# Side-chain replacements in a minibinder against a phosphoglycerate mutase family protein

The target was a phosphoglycerate mutase family protein from Propionibacteriales.

Target sequence: MSSSIIHSTAPATRLVLLRHGQTDWNVAGRFQGQLDVGLNDVGRAQAEAAATAVQALAPDVVYSSNLSRALDTARLVTRTTGLEVNADERLQEINVGTWGGLTGTEMADREPGFAAALRNGTDFRRSPQGETADEVGTRMRLALTEIVGRHEGSTILVVSHGLAIRMACGYLLGWDFAHTWQLGPMGNCGWSVLVRTAERPWRLEAYNRVADVG

Starting binder: MKELTPEEVMEIREFIVKRILEYLRENGLSDLSEEELDEIAYEVIEEYLKENLGLDIDDYEIEVEIKIFDDFDGYNENGRGAIAQLKIKPKNQ

Folding the sequences together gives this model.
Amino acid sequence: MSSSIIHSTAPATRLVLLRHGQTDWNVAGRFQGQLDVGLNDVGRAQAEAAATAVQALAPDVVYSSNLSRALDTARLVTRTTGLEVNADERLQEINVGTWGGLTGTEMADREPGFAAALRNGTDFRRSPQGETADEVGTRMRLALTEIVGRHEGSTILVVSHGLAIRMACGYLLGWDFAHTWQLGPMGNCGWSVLVRTAERPWRLEAYNRVADVG
Amino acid sequence: MKELTPEEVMEIREFIVKRILEYLRENGLSDLSEEELDEIAYEVIEEYLKENLGLDIDDYEIEVEIKIFDDFDGYNENGRGAIAQLKIKPKNQ
């Protein structure tokens, strides 16, 4: 038996999860969900500021939610790399259904369960047609596991949304909703890094790093 | 003395929320005292009544309650949301 086999390790897979830049609905405190709200000027500046740090991570492949705020962020942060952005609808934000466009105040008036969930820190369905955070965590984990399977040993950039990335981080680590919910919210153009090898399950190497906007 | 419409009450509530969240962001704060919240709320109410409606805040009975919470769905930059409840009616009701 050759000793070179003992020293051989598979290359690490790095998953870089980047939240889209600011939108006017972020500023207004309105639920966006899967509504196609675009970046504002601050959001584009945030993406430009993040691009240097993200490119220093040397992504080999890029995936993005197909919502324009995520796609435009992906294109901005990778524009000098020659990489094509692979749009994937499974990477969308939580579906909020009929709550789209409402503020937290409007939601609290309209839906008593929303206020109770805020007080208790529990999961809930975002309108009858929407998703729970657990459903998002499940679909993000499945999608990212499949994407990682296509690109083992590489650095994968994934541009997605605040709740979707938060849930993905926890669910890839094997956490349930309650533990995942202890992670803080992602900043606009904040990014997180998970790393996996053949010998180790996913590790959260960084959470919610944000570049300064000058 | 005018009774405010539900739309006017909702607009004031949203302005209160916006002002509070801007204040938290500008000062790097995660919360405010009840007194500080009330002070901001009364400034917004007074401005709105005077500038938009030509009304005097002293003619109204006002109850306001504000709750700050973690922004679960990430719709705010600083990770905080707020909900304002407002009861406002003319005095002598």

All structures and outcomes below were computed predictions, and none was measured.

## The binder's first helix and interface loop

The Arg13Val + Tyr75Lys variant's predicted grip on the target was far looser than that of the starting design, which served as the template. Arg13, in the binder's first helix, had rested on target Thr105 and formed a salt bridge with target Asp109. Tyr75, in a binder loop, had lain against target Gly29 and Phe31. Valine cannot form a salt bridge and lysine has no aromatic ring, but the variant could not be placed reliably, and neither replacement could be singled out.

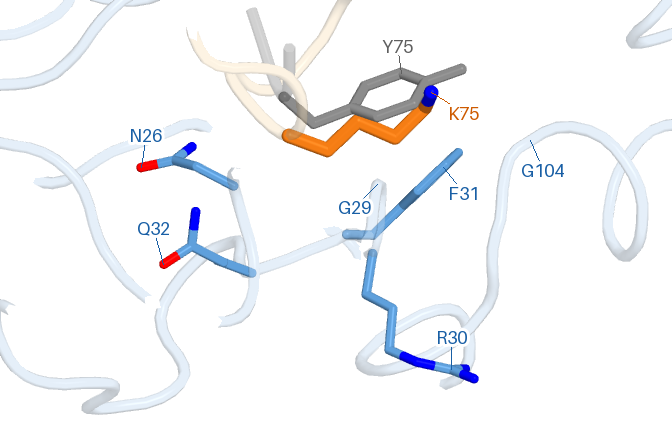
Tyr75Lys near target Gly29, Arg30 and Phe31, with the old side chain in gray, the new one in orange and target residues in blue. Each close-up shows one of several predicted models, with close polar atoms joined by dashes; the text counts only contacts that most of the models share.

Carrying Glu77Arg, the binder was predicted to attach less firmly than the template. This loop position had only grazed target Gln22 and Asn188, and the arginine only grazed target Val210. Elsewhere, binder Tyr75 lost its contact with target Gly29, while binder Asp70 met target Pro185 and the backbone of binder Ala84 hydrogen-bonded to target Thr105. These mixed changes did not clearly explain the decline.

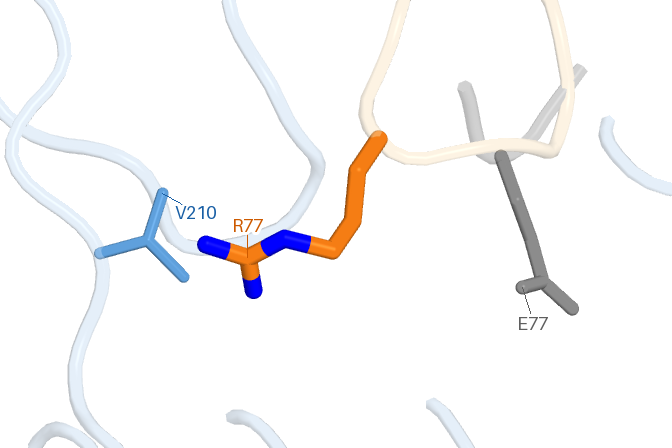
Glu77Arg near target Val210, with the old binder laid onto the new pose.

## The binder's second strand and nearby positions

With Ile83Val, predicted affinity was neither appreciably raised nor lowered relative to the template. Both side chains, on the binder's second strand, packed against Ala108 in a target helix. Valine keeps isoleucine's branched, nonpolar character, and the missing methyl group appeared dispensable. The template was retained.

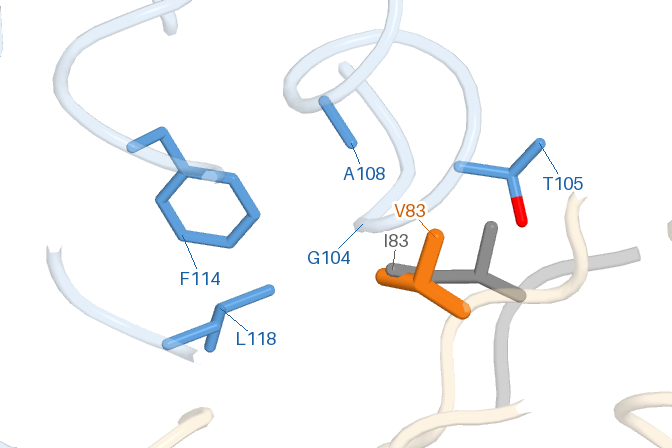
Ile83Val among target Gly104, Thr105, Ala108, Phe114 and Leu118.

The Arg13Val + Gly79Met variant's modelled grip was much looser than the template's, and its position on the target was uncertain. Binder Gly79 had sat in the loop at the fringe of target Pro185. Methionine there adds bulk and restricts the backbone, but the simultaneous removal of the Arg13 salt bridge could equally have been responsible.

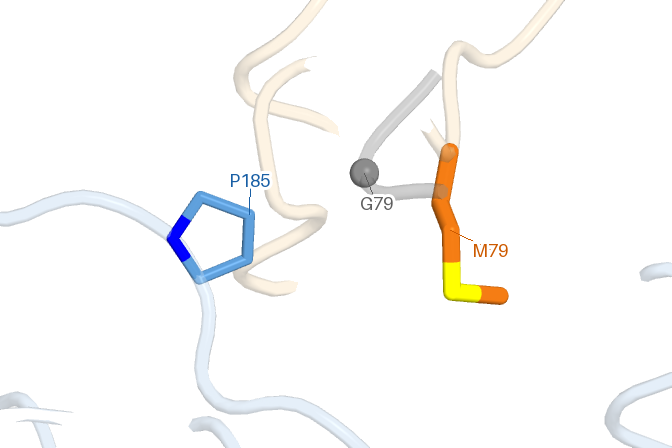
Gly79Met near target Pro185, with the variant laid onto the template's pose.

Carrying Ala84Tyr, the binder was expected to attach far less firmly. Ala84, on the second strand, had made only glancing contact with target Thr105, and no dependable complex emerged with tyrosine. So slight a contact did not explain so large an effect. The ring may instead have disturbed the binder's own packing.

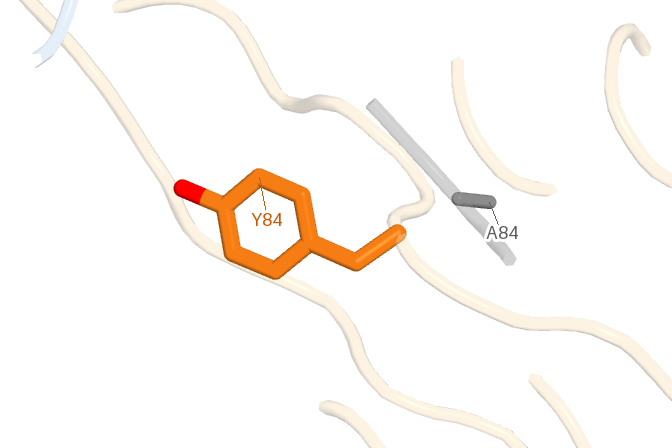
Ala84Tyr, with the variant laid onto the template's pose and no target residue close enough to be drawn.

## Contacts with the target helix around Thr105

For Arg13Leu + Tyr75Leu, computed affinity fell far below the template's, with no trustworthy binding arrangement. Leucine could offer nonpolar surface at both binder positions, but neither a charge for target Asp109 nor a flat ring for target Gly29 and Phe31. The two effects again could not be separated.

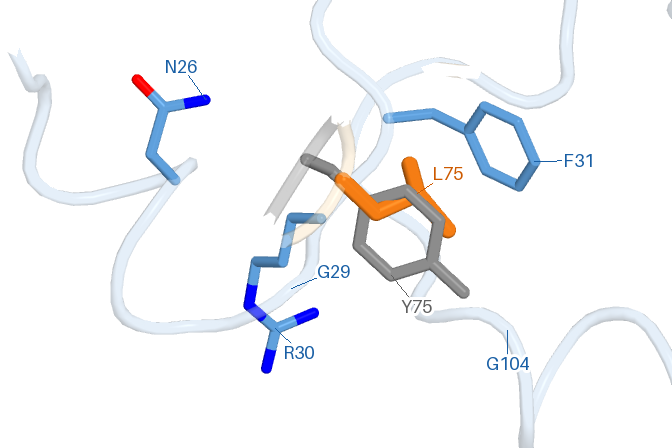
Tyr75Leu near target Asn26, Gly29, Arg30 and Phe31.

The Met10Arg + Ala84Lys variant's predicted grip was looser than the template's. Met10, in the binder's first helix, had packed against target Glu106. Arginine might have paired with that acid, but the complex was too uncertain to show any such pairing. The lysine also enlarged binder position 84, where tyrosine alone had been unfavorable.

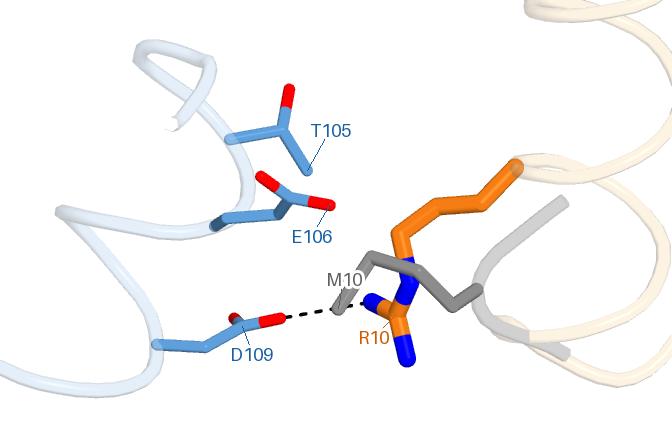
Met10Arg near target Thr105, Glu106 and Asp109.

Carrying Met10Phe + Arg13Gln, the binder was predicted to attach much less firmly and had no well-defined placement. Phenylalanine put a rigid ring where flexible methionine had met target Glu106. Glutamine can form hydrogen bonds but lacks the charge that had complemented target Asp109. Either change could have unsettled the first helix's contact with the target.

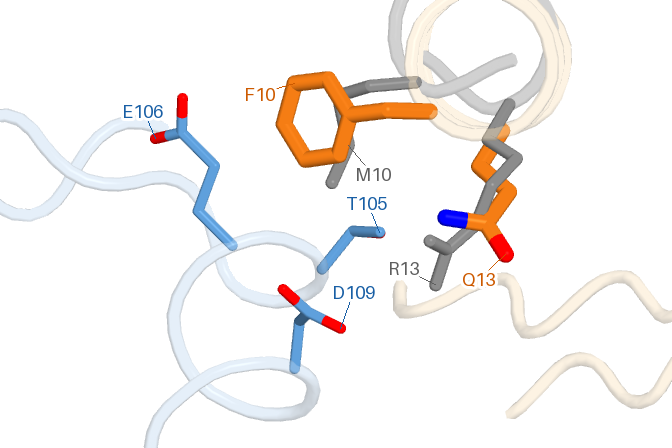
Met10Phe + Arg13Gln beside target Thr105, Glu106 and Asp109.

With Ile83Gln + Ala84Leu, expected affinity was sharply lowered, and the binder could not be positioned with confidence. Glutamine made the side chain facing target Ala108 polar, while leucine enlarged its neighbor on the strand. The result was consistent with a preference for a small residue at binder position 84, although it did not isolate that effect.

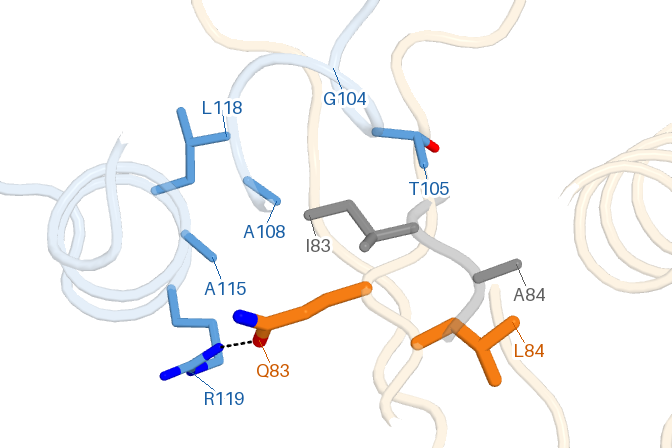
Ile83Gln + Ala84Leu near target Thr105, Ala108, Ala115 and Leu118.

The Arg13Tyr + Asp71His + Ile83Val variant's computed grip was far looser than the template's, again without a reliable complex. Ile83Val alone had been neutral, which pointed toward the other replacements. Tyrosine removed the charge paired with target Asp109, and histidine replaced a binder loop acid that had only brushed target Pro185.

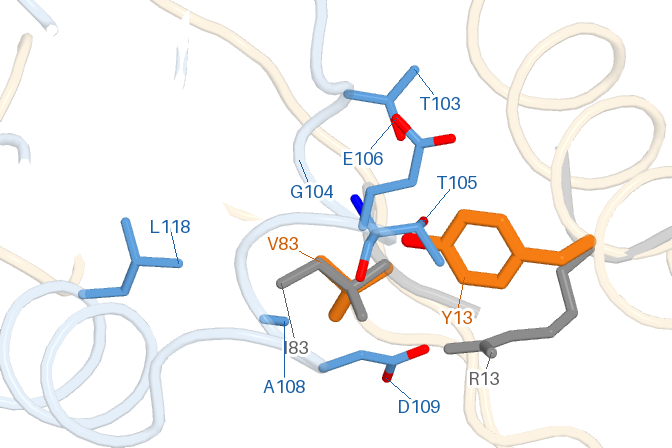
Arg13Tyr and Ile83Val near target Thr105, Ala108 and Asp109, with the variant laid onto the template's pose.

## The binder's strands and the loop between them

Carrying Lys67Ile + Tyr75Glu, the binder was predicted to attach more firmly, and this variant became the template. Lys67, on the first strand, had made no consistent target contact, whereas isoleucine packed against target Arg119. Binder Glu65 gained a salt bridge to the same arginine, perhaps helped by the removal of a nearby positive charge. Glu75 still lay against target Gly29 and Phe31, so that contact did not require a ring. Binder Asp70 also reached target Pro185, and binder Ile83 reached target Gly104. The gain could not be assigned to either replacement alone.

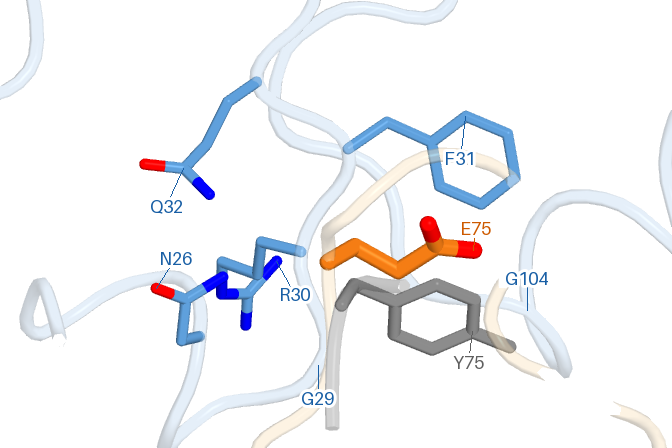
Tyr75Glu near target Gly29, Arg30, Phe31 and Gln32.

For Glu14Asn + Ile83Met, modelled affinity was greatly lowered relative to the new template. Asn14, in the first helix, kept glutamate's hydrogen bond to target Thr103. Met83 kept isoleucine's contacts with target Gly104, Thr105 and Ala108 but exchanged Phe114 for Ala115. Binder Met10 lost contact with target Thr105, as did binder Asp70 with target Pro185. The longer methionine may have shifted the binder, but these modest changes did not account well for the size of the drop.

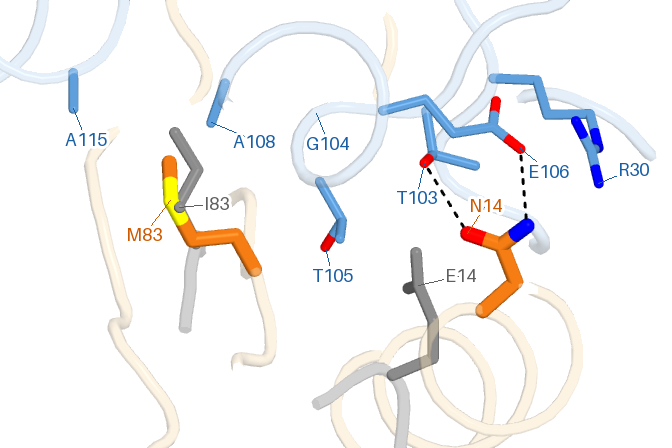
Glu14Asn + Ile83Met near target Thr103, Thr105, Ala108 and Ala115.

The Phe72Gly + Asn76Asp + Gly81Asn variant's predicted grip was tighter, and it replaced the template. Phe72, in the binder loop, had packed against target Leu118, Phe124, Arg126, Leu163 and Trp181, with a backbone hydrogen bond to Leu163. Glycine made only light contacts, and Asp76, like the asparagine before it, remained marginal near target Arg19 and Asn26. On the second strand, Asn81 packed on target Gly29 and hydrogen-bonded to its backbone, where glycine had made no lasting contact.

Binder Phe69 also gained target Phe31. Binder Asp73 hydrogen-bonded to the backbone of target Gly33 but approached the like charge of target Glu93, and binder Gly74 lost its backbone bond to target Arg19. A more flexible loop may have settled differently, although the three replacements were not tested separately.

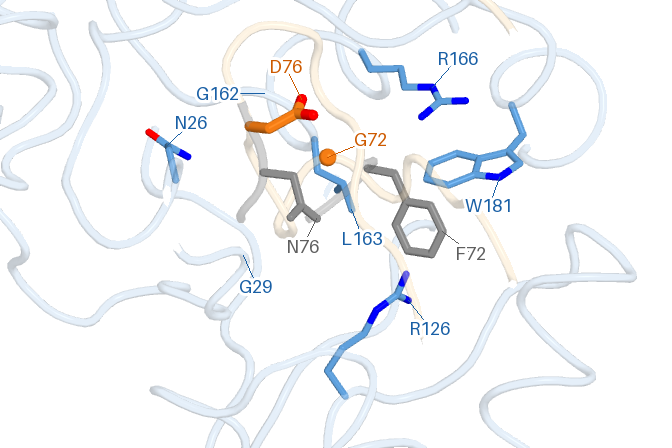
Phe72Gly and Asn76Asp near target Asn26, Gly29, Arg126, Leu163 and Trp181.

## Helix and strand contacts flanking the loop

Carrying Arg13Met + Glu65Arg, the binder was expected to attach less firmly than the template. Met13 still rested on target Thr105 but could not keep the salt bridge to target Asp109. On the first strand, Arg65 turned the salt bridge with target Arg119 into a meeting of like charges. New contacts, binder Met10 on target Asp109 and a backbone bond between binder Gly72 and target Leu163, apparently did not compensate.

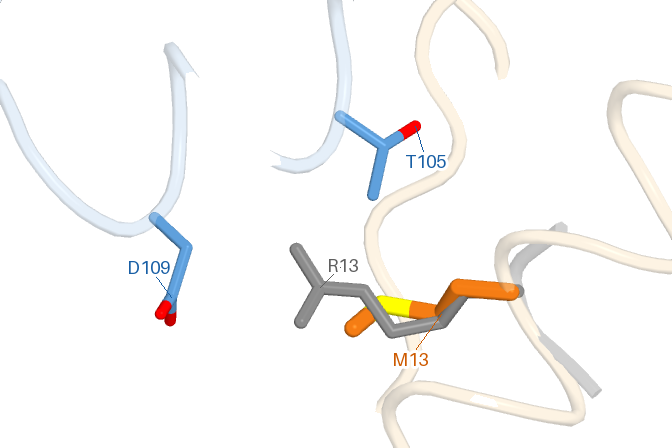
Arg13Met beside target Thr105 and Asp109.

With Leu21Arg, predicted affinity was raised, and the replacement was carried forward. Leu21, in the first helix, had not engaged the target consistently. Arginine hydrogen-bonded to the backbone of target Asn26 and Val27, and the backbone of binder Glu75 gained a bond to target Arg19. Arginine's reach and its ability to donate hydrogen bonds to backbone carbonyls probably explained the improvement.

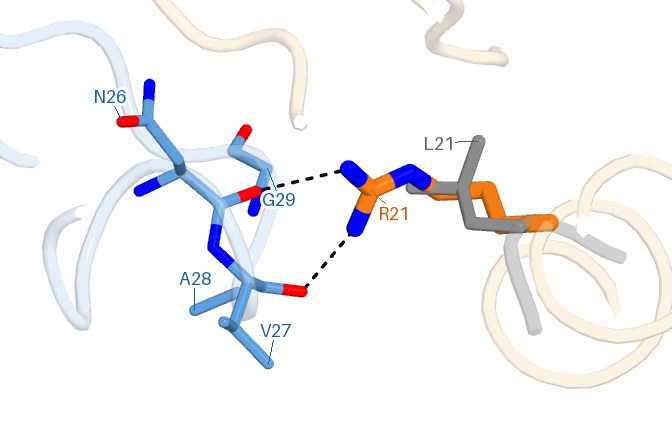
Leu21Arg near target Asn26, Val27, Ala28 and Gly29.

The Glu39Lys + Ile83Ala variant's computed grip was tighter than the template's, and both replacements were kept. Position 39, in the binder's second helix, had no persistent target contact with either residue. Ile83 had packed on target Gly104, Thr105, Ala108 and Phe114, whereas alanine only skimmed the first three. Binder Phe69 now reached target Phe114, suggesting that the smaller side chain made room, although an indirect effect of Lys39 remained possible. Binder Asp70 gained target Trp181 while losing target Pro185 and a backbone bond to target Arg166. The backbone of binder Asp73 bonded to target Arg19, and binder Ile67 left target Arg119.

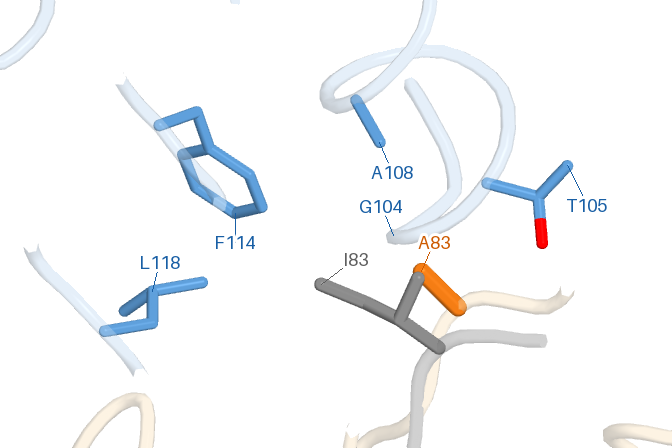
Ile83Ala among target Gly104, Thr105, Ala108, Phe114 and Leu118.

## The complete interface

This last variant was the best overall, with a confidently modelled interface and a predicted affinity far above the starting design's. It carried Leu21Arg + Glu39Lys + Lys67Ile + Phe72Gly + Tyr75Glu + Asn76Asp + Gly81Asn + Ile83Ala.

Final binder: MKELTPEEVMEIREFIVKRIREYLRENGLSDLSEEELDKIAYEVIEEYLKENLGLDIDDYEIEVEIIIFDDGDGEDENGRNAAAQLKIKPKNQ

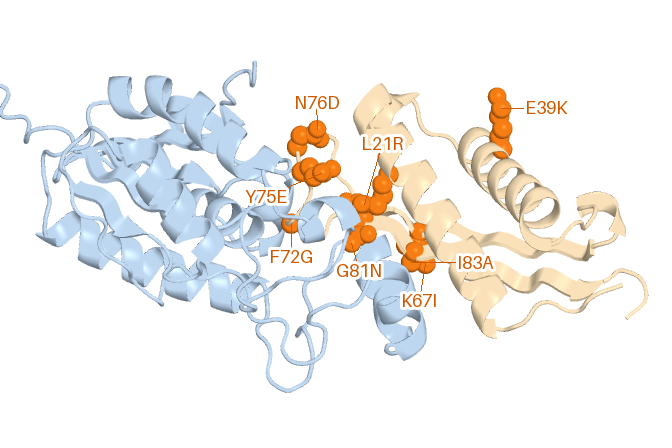
The whole final complex, with the target in pale blue, the binder in pale orange and side chains that differ from the start as orange spheres.

Along the binder's first helix, the predictions favored Arg21 for the backbone of target Asn26 and Val27, and Arg13 for target Asp109. Every variant lacking Arg13 fared worse, though each also carried another replacement. Binder Met10 on target Thr105 and binder Glu14 bonded to target Thr103 completed this face.

On the strands, the favored design placed aromatic Phe69 against target Phe31, Gly104, Phe114 and Leu118, nonpolar Ile67 against target Ala115, and polar Asn81 at the backbone of target Gly29. Small nonpolar residues suited binder positions 83 and 84, the latter bonding to target Thr105 through its backbone.

In the loop, the predictions favored glycine at binder position 72, bonded to the backbone of target Leu163, with acidic residues around it. Binder Asp70 paired with target Arg166, binder Asp73 paired with target Arg19, and binder Glu75 hydrogen-bonded to target Gln22.

The predictions argued against tyrosine at binder position 84 and arginine at 77, each tested alone. Combined replacements gave weaker grounds for avoiding other large residues at 84, methionine or glutamine at 83, and a positive charge at 65 facing target Arg119.